Scientist: An arginine on one of the target's helices sits amid residues from both antibody chains. It belongs to a BrnT family toxin from the Microgenomates group, and the binder is an Fv.

Target: MTRIEINNLVWNDWNVEHVKKHGLTKRIIENAILNIKAFRYGYRARIVLICEFKGNFISIVVDRKTEGKYYIVTARSADRKERKLTI

Starting Fv: VH: QVQLQQPGAELVMPGASVKLSCKASGYTFTDYNMHWVKQRPGEGLEWIGEILPKSDIINDNQKFKGKATLTVDKSSSTAYMQLSSLTSEDSAVYYCARGNSFTPDGDRIDYWGQGTSVTVSS VL: DIQMTQSPSSLSASLGGKVTITCKASQDIRNYLAWYQHKPGKGPRLLIHYASRLQPGIPSRFSGSGSGRDYSFSISNLEPVDIATYYCLQLFDTFTFGAGTKLELK

Predicted structure:
């Protein structure tokens, strides 16, 4: 997994408000997802993306949907364990 | 009512630093981004950068790397921009402005301070 | 970096007339574009966000349109209070203002 198209991200009021609680915006997440440094598969359709934005590592959890769409489940600053995956 | 309060003017010496303040009121400070914008006399607007107070993420214009340092003090709802190693090129009006990103349809910079006029004496 | 090419650099128009200003981005900015009015001695005033959405409190004689790389801004029924410099701003990545358009009334 090396690229996700921004046009395929699914946003609604719920996930915009959810990521805001972690100090992140839709715009920052969309720009971060263009620069994936590491990823891992989660349970079922989930992917955890470790992205880099302006020296900040951001952990983005997406849920794979039909038709090549990705729902933004959550995003937060990457923790130490997650950052180690990018090395 | 949203207000961004900036000092009107600063007179500074070449080679010195200045720390510009932007006091926010009328909204929850940590829920919005803070932007800084430069305008030299007779020139257009130039974006310097933004800071997200809750995450401390900084997104800046690479042109200002090493020149401008963005910080916030959440307890006083105040954003700061420090300009270092001042030259005549830094003489300008500097605006702070609030970034609003509450909808899936995108961001906007919706409220602006009146600007601080920085004059670097020669 | 995303460049914004704003045209024209200046305009002269009559009261009650209509003007149109354009901005072209160096890449697709997905309607992340705003239009600002700026008068000397004041902070810029947001008029249009997300390419075409009128900010609350702004008169409907201001309008915006466009998509992708190409965006337009219009003022109809021009009034003396519309004398200002107008800027586009891309908000897609590392924000870039257009060079501005100075509007004067004849």
């Amino acid at each position: 997994m090396t690229r996700i198209e921004i046009n395929n991200l699914v946003w609604n009021d719920w996930n915009v408000e959810h990521v805001k609680k972690h100090g992140l915006t839709k715009r920052i997440i969309e720009n971060a997802i263009l620069n994936i440094k590491a990823f891992r598969y989660g349970y079922r359709a989930r992917i955890v993306l470790i992205c880099e934005f302006k020296g900040n590592f951001i952990s983005i959890v997406v849920d794979r949907k039909t038709e090549g769409k990705y729902y933004i489940v959550t995003a937060r600053s990457a923790d130490r364990k997650e950052r180690k995956l990018t090395i | 009512q949203v207000q961004l309060q900036q000092p009107g003017a600063e007179l500074v010496m070449p080679g010195a630093s200045v720390k510009l303040s932007c006091k926010a009121s009328g909204y929850t400070f940590t829920d919005y981004n803070m932007h800084w914008v430069k305008q030299r006399p007779g020139e257009g607007l130039e974006w310097i950068g933004e800071i997200l107070p809750k995450s401390d993420i900084i997104n800046d214009n690479q042109k200002f790397k090493g020149k401008a340092t963005l910080t916030v003090d959440k307890s006083s709802s105040t954003a700061y921009m420090q300009l270092s190693s001042l030259t005549s090129e830094d003489s300008a009006v500097y605006y702070c402005a609030r970034g609003n990103s509450f909808t899936p349809d995108g961001d906007r910079i919706d409220y602006w301070g009146q600007g601080t006029s920085v004059t670097v004496s020669s | 970096d995303i460049q914004m090419t704003q045209s024209p650099s200046s305009l002269s128009a009559s009261l009650g007339g209509k003007v149109t200003i354009t901005c072209k981005a160096s890449q697709d900015i997905r309607n992340y574009l705003a239009w600002y009015q700026h008068k000397p001695g004041k902070g810029p005033r947001l008029l249009i966000h997300y390419a075409s959405r009128l900010q609350p409190g702004i008169p409907s004689r201001f309008s915006g349109s466009g998509s992708g790389r190409d965006y337009s801004f219009s003022i109809s029924n021009l009034e003396p209070v519309d004398i200002a410099t107008y800027y586009c701003l891309q908000l897609f990545d590392t924000f870039t203002f257009g060079a501005g358009t100075k509007l004067e009334l004849k």

Colleague: That is R27, with numbering running sequentially along each chain. Every structure and binding effect here is a computed estimate, presumably reasonable but unmeasured.

Scientist: Heavy F102 rests against target K20. If I introduce F102W, does predicted binding go down?

Colleague: Yes, it drops sharply, and no reliable pose emerges. The larger ring may fit poorly in this version of the loop, but there are no contacts to check.

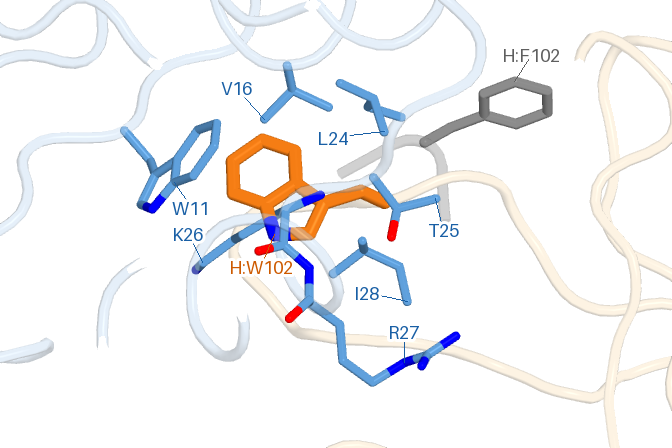
Heavy F102W overlaid on the parent's pose near target V16 and L24 to I28, with the old side chain gray, the new one orange and target residues blue. The close-ups each come from a single predicted structure, whose polar contacts are dashed; only those that persist from model to model count as bonds in the text.

Scientist: Heavy P104 lies against target W11 and N12, and its backbone hydrogen-bonds to K26. Is P104A deleterious?

Colleague: No, it is predicted to be neutral, so proline stays. The antibody docks differently, though, with alanine just grazing N8 and E67, so this says little about the original site.

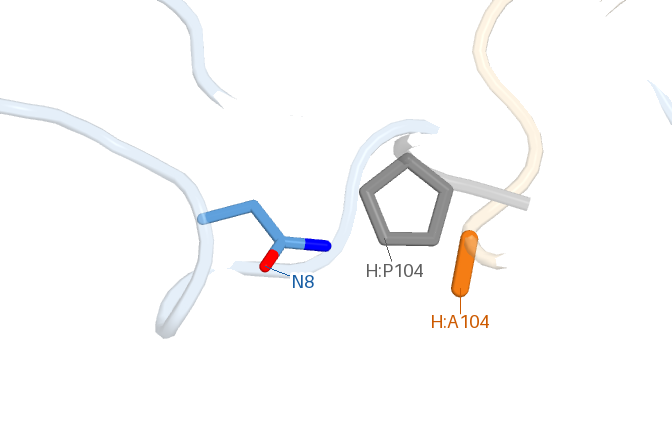
Heavy P104A near target N8, with the parent overlaid on the mutant's pose.

Scientist: Heavy S101 touches target T25. Would a heavy S101A/P104T mutant lose grip?

Colleague: Yes, its predicted grip loosens, and its placement is uncertain. Losing serine's hydroxyl or proline's rigidity could unsettle the loop, but neither swap can be singled out.

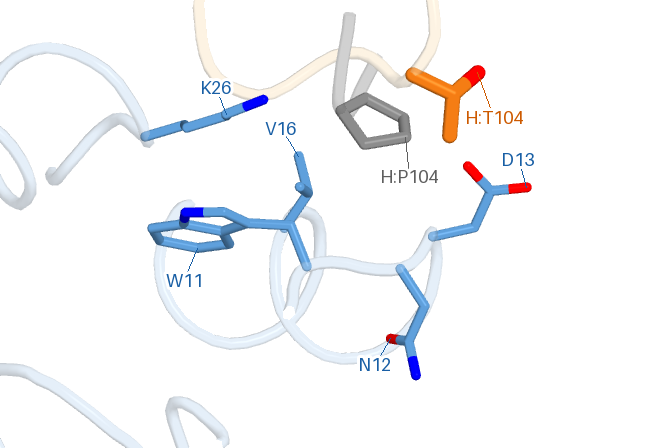
Heavy P104T overlaid on the parent's pose, with target W11, N12, D13, V16 and K26.

Scientist: Heavy T103 brushes target V16, and light L91 brushes R27. With heavy T103S/light L91G, does binding fall?

Colleague: No, it is predicted to rise, and this becomes the parent sequence. Both positions remain marginal contacts, but heavy F102 reaches E17, and backbone hydrogen bonds link heavy D60 to K54 and light D93 to R27. Smaller side chains may let the loops settle, though the credit belongs to the pair.

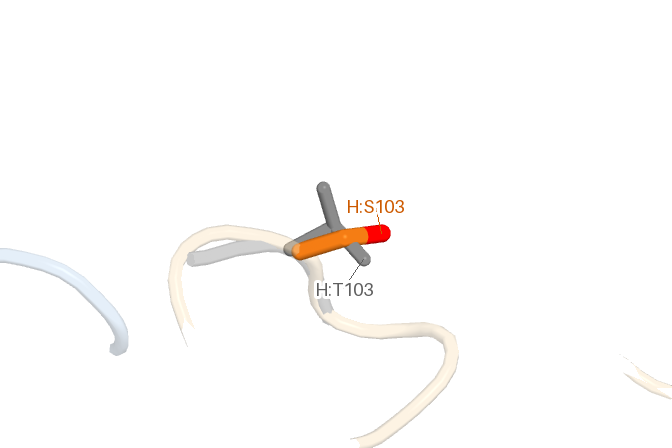
Heavy T103S, with no target residue close enough to draw.

Scientist: So light D93 holds target R27 through its backbone. Is D93T harmful?

Colleague: No, it is advantageous in the prediction and joins the parent sequence. Threonine keeps that bond while hydrogen-bonding to and nestling against N31. Its hydroxyl and methyl probably suit this neutral amide better than a carboxylate does.

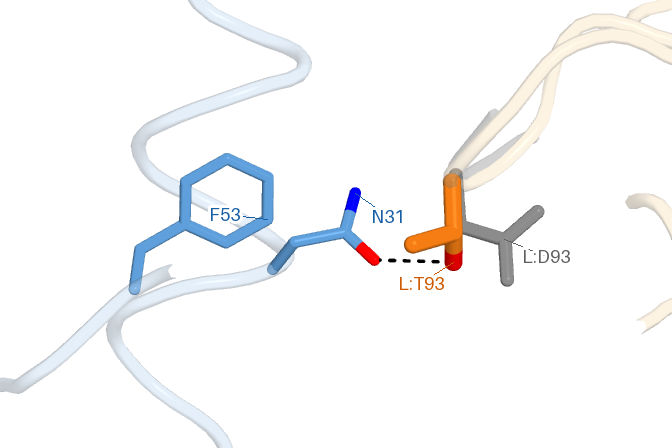
Light D93T with target N31 and F53.

Scientist: Heavy N33 skims target T25 and R27. Would N33G weaken the hold?

Colleague: Yes, the modelled hold loosens. Glycine makes no lasting contact, and hydrogen bonds vanish from heavy D31 and S101 to K20, and from heavy D60 to K54. The asparagine may brace neighbouring loops.

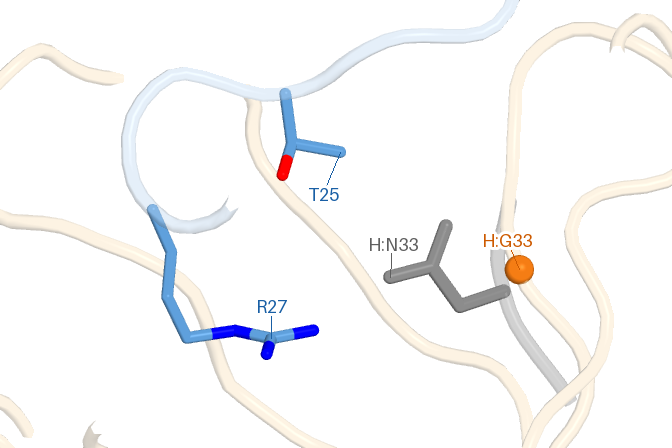
Heavy N33G with target T25 and R27.

Scientist: Heavy P53 has no consistent contact with the target. If I introduce P53T, does binding go down?

Colleague: No, the prediction holds steady, and the swap is left out. Threonine also stays clear. Heavy L52 gains L24 and I28, and heavy N59 gains I28, while light R30 loses I6, with no apparent net benefit.

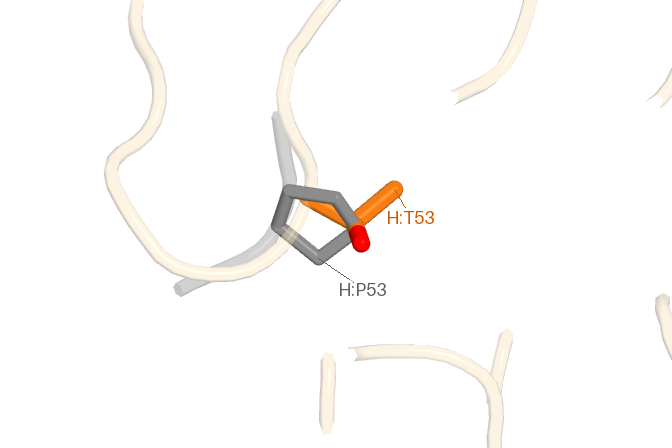
Heavy P53T, with no target residue within drawing range.

Scientist: In the parent sequence, light R30 leans on target I6 and hydrogen-bonds to N7. Is R30N deleterious?

Colleague: No, it is computed to be neutral, and arginine remains. The shorter asparagine loses touch with the target, suggesting that those contacts add little.

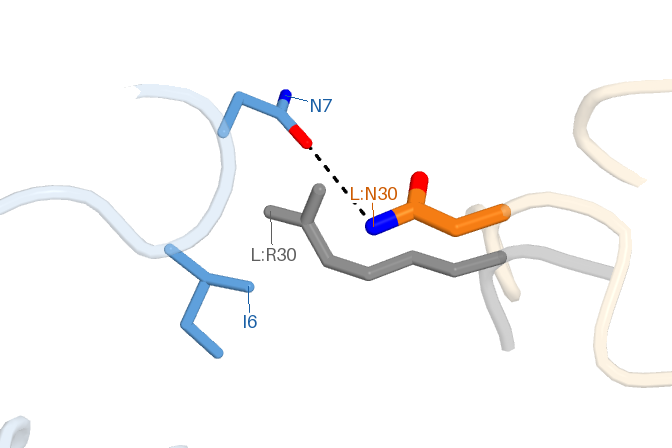
Light R30N with target I6 and N7.

Scientist: Heavy S103 only grazes target V16. Would the S103M mutant lose grip?

Colleague: Yes, its predicted grip loosens greatly, with no dependable pose. Perhaps this part of the loop cannot accommodate a long, hydrophobic side chain.

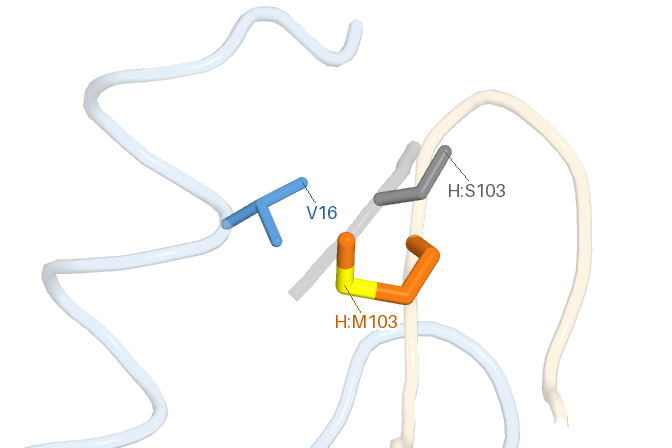
Heavy S103M overlaid on the parent's pose, beside target V16.

Scientist: Heavy I57 sits against target F53 and N56. With I57Y, does binding drop?

Colleague: Yes, steeply in the prediction, and the docking becomes uncertain. A compact, branched hydrocarbon plausibly fits against F53 where a long phenol cannot.

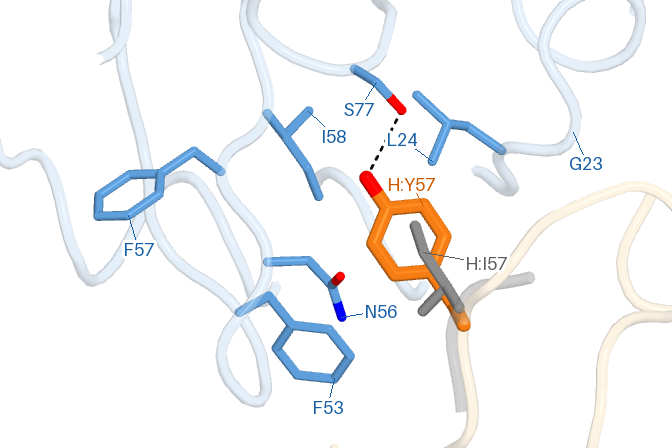
Heavy I57Y with target G23, L24, F53, N56 and I58.

Scientist: Is heavy I57N/F102D deleterious? It changes the residues against target F53 and N56, and against K20.

Colleague: Yes, it is predicted to be severely so, without a trustworthy pose. Aspartate could in principle pair with lysine, but both swaps remove hydrophobic surface, and either might be responsible.

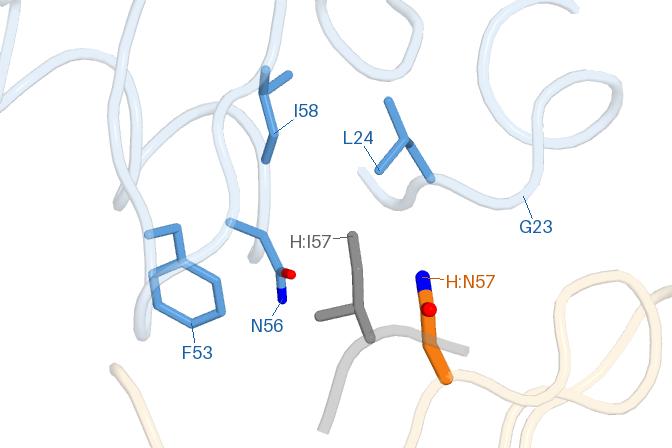
Heavy I57N with target G23, L24, F53, N56 and I58.

Scientist: Back at heavy S103, on the fringe of target V16, would S103I loosen the grip?

Colleague: Yes, the computed grip weakens. Isoleucine still only skims V16. Heavy F102 gains L24 and T25, and heavy D31 rests against K20, but the hydrogen bonds from heavy D31 and S101 to K20 and heavy D60 to K54 disappear. Taken with methionine, this suggests 103 should stay small.

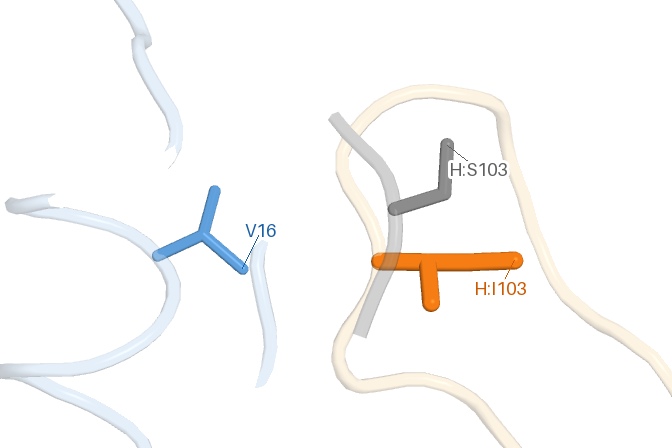
Heavy S103I beside target V16.

Scientist: Light Y32 hydrogen-bonds to target E30, and heavy I57 still meets F53 and N56. If I introduce heavy I57R/light Y32L, does binding go down?

Colleague: Yes, predicted binding plunges, and no convincing pose forms. This puts charge against an aromatic patch and removes a hydrogen-bonding hydroxyl. Either could be costly.

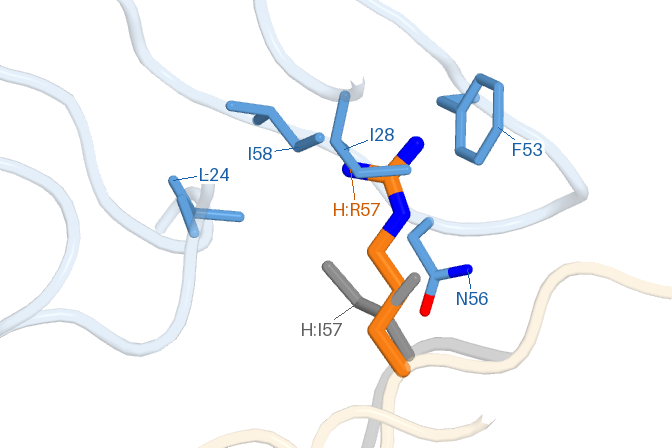
Heavy I57R overlaid on the parent's pose, with target L24, I28, F53, N56 and I58.

Scientist: Heavy D107 lies against target R27 and forms a salt bridge with it. Is D107F detrimental?

Colleague: Yes, according to the prediction. Phenylalanine makes no sustained contact, the pose shifts, and the same hydrogen bonds to K20 and K54 go. R27 probably loses a polar partner and gets nothing in return.

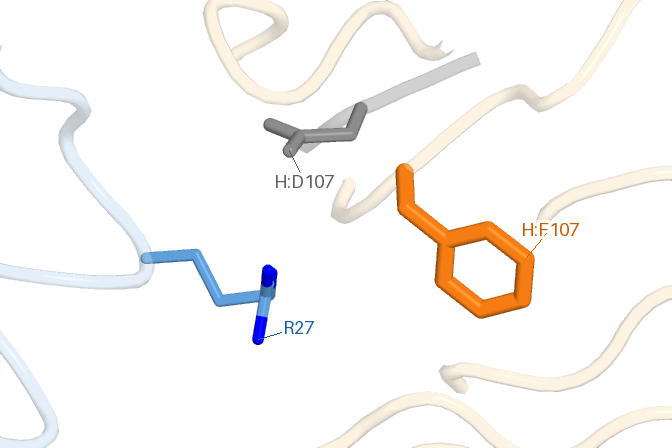
Heavy D107F with target R27.

Scientist: Heavy F102 contacts target K20, while heavy D105 has no regular partner on the target. Would F102Y/D105T lose grip?

Colleague: Yes, its grip is expected to slacken. Tyrosine lies against E17 and K20, threonine stays unengaged, and heavy P104 picks up N12. Those contacts don't explain the decline or which swap causes it.

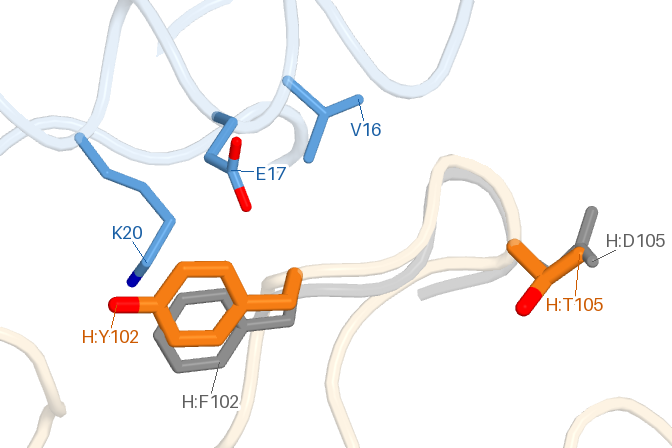
Heavy F102Y/D105T with target V16, E17 and K20.

Scientist: Heavy G99 makes no persistent target contact. With G99Y, does binding fall?

Colleague: No, predicted binding climbs sharply, giving a new parent sequence. Tyrosine lies against R27 and hydrogen-bonds to it. Heavy P104 gains W11 and N12, and heavy N59 meets K54 as heavy D60 loses its bond there. Heavy D107 gives up R27, salt bridge included. The ring and hydroxyl apparently more than compensate, perhaps by filling space that glycine leaves empty.

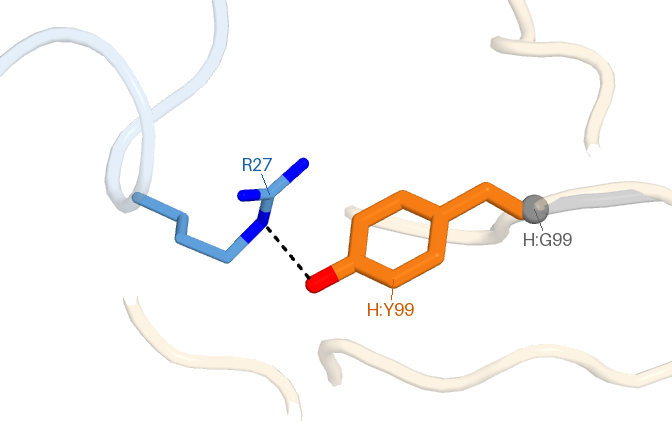
Heavy G99Y with target R27.

Scientist: In this parent sequence, heavy F102 still rests on target K20. Is F102W deleterious here?

Colleague: No, it is predicted to be neutral, so phenylalanine stays. Tryptophan covers E17 and K20, while heavy P104 loses W11. The same swap is very costly in the starting sequence, so the improved interface may be more forgiving.

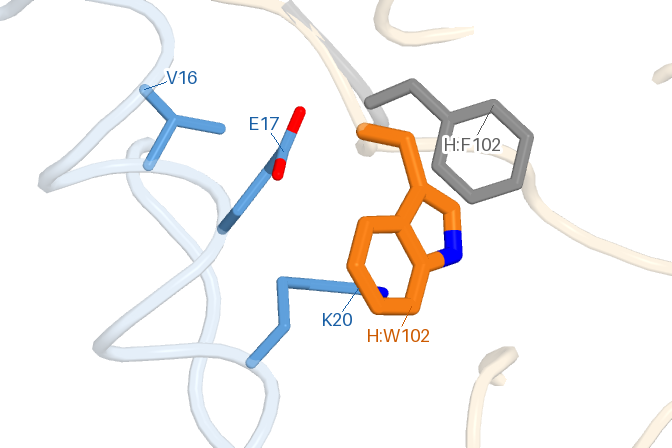
Heavy F102W with target V16, E17 and K20.

Scientist: Which design comes out best overall?

Colleague: The one with heavy G99Y/T103S and light L91G/D93T. It is predicted to bind far better than the start, with a confidently modelled interface.

Final Fv: VH: QVQLQQPGAELVMPGASVKLSCKASGYTFTDYNMHWVKQRPGEGLEWIGEILPKSDIINDNQKFKGKATLTVDKSSSTAYMQLSSLTSEDSAVYYCARYNSFSPDGDRIDYWGQGTSVTVSS VL: DIQMTQSPSSLSASLGGKVTITCKASQDIRNYLAWYQHKPGKGPRLLIHYASRLQPGIPSRFSGSGSGRDYSFSISNLEPVDIATYYCLQGFTTFTFGAGTKLELK

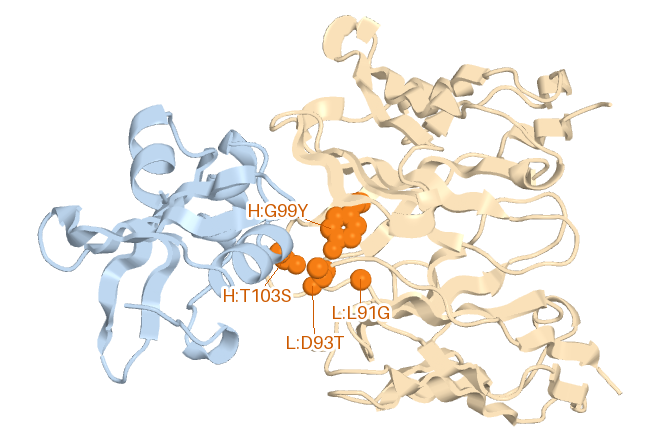
The final complex, with the target pale blue, the binder pale orange and side chains differing from the start as orange spheres.

Scientist: What does this target want from a binder?

Colleague: The predictions favor surrounding R27 with aromatic and polar partners: heavy Y99 and light Y32 and F95 against it, a salt bridge from heavy E50, and backbone hydrogen bonds from light F92 and T93. Threonine at light 93 also suits target N31.

Around that core, they favor compact, hydrophobic isoleucine at heavy 57 against F53, phenylalanine at heavy 102 against K20, and small residues at heavy 103 and light 91, the latter tested only in a pair. Heavy P104 covers W11 to D13 and V16, while light 30 and heavy 53 look more tolerant.

They disfavor bulk at heavy 103, tyrosine and possibly polar residues at heavy 57, glycine at heavy 33, and taking a polar partner from R27 without supplying another.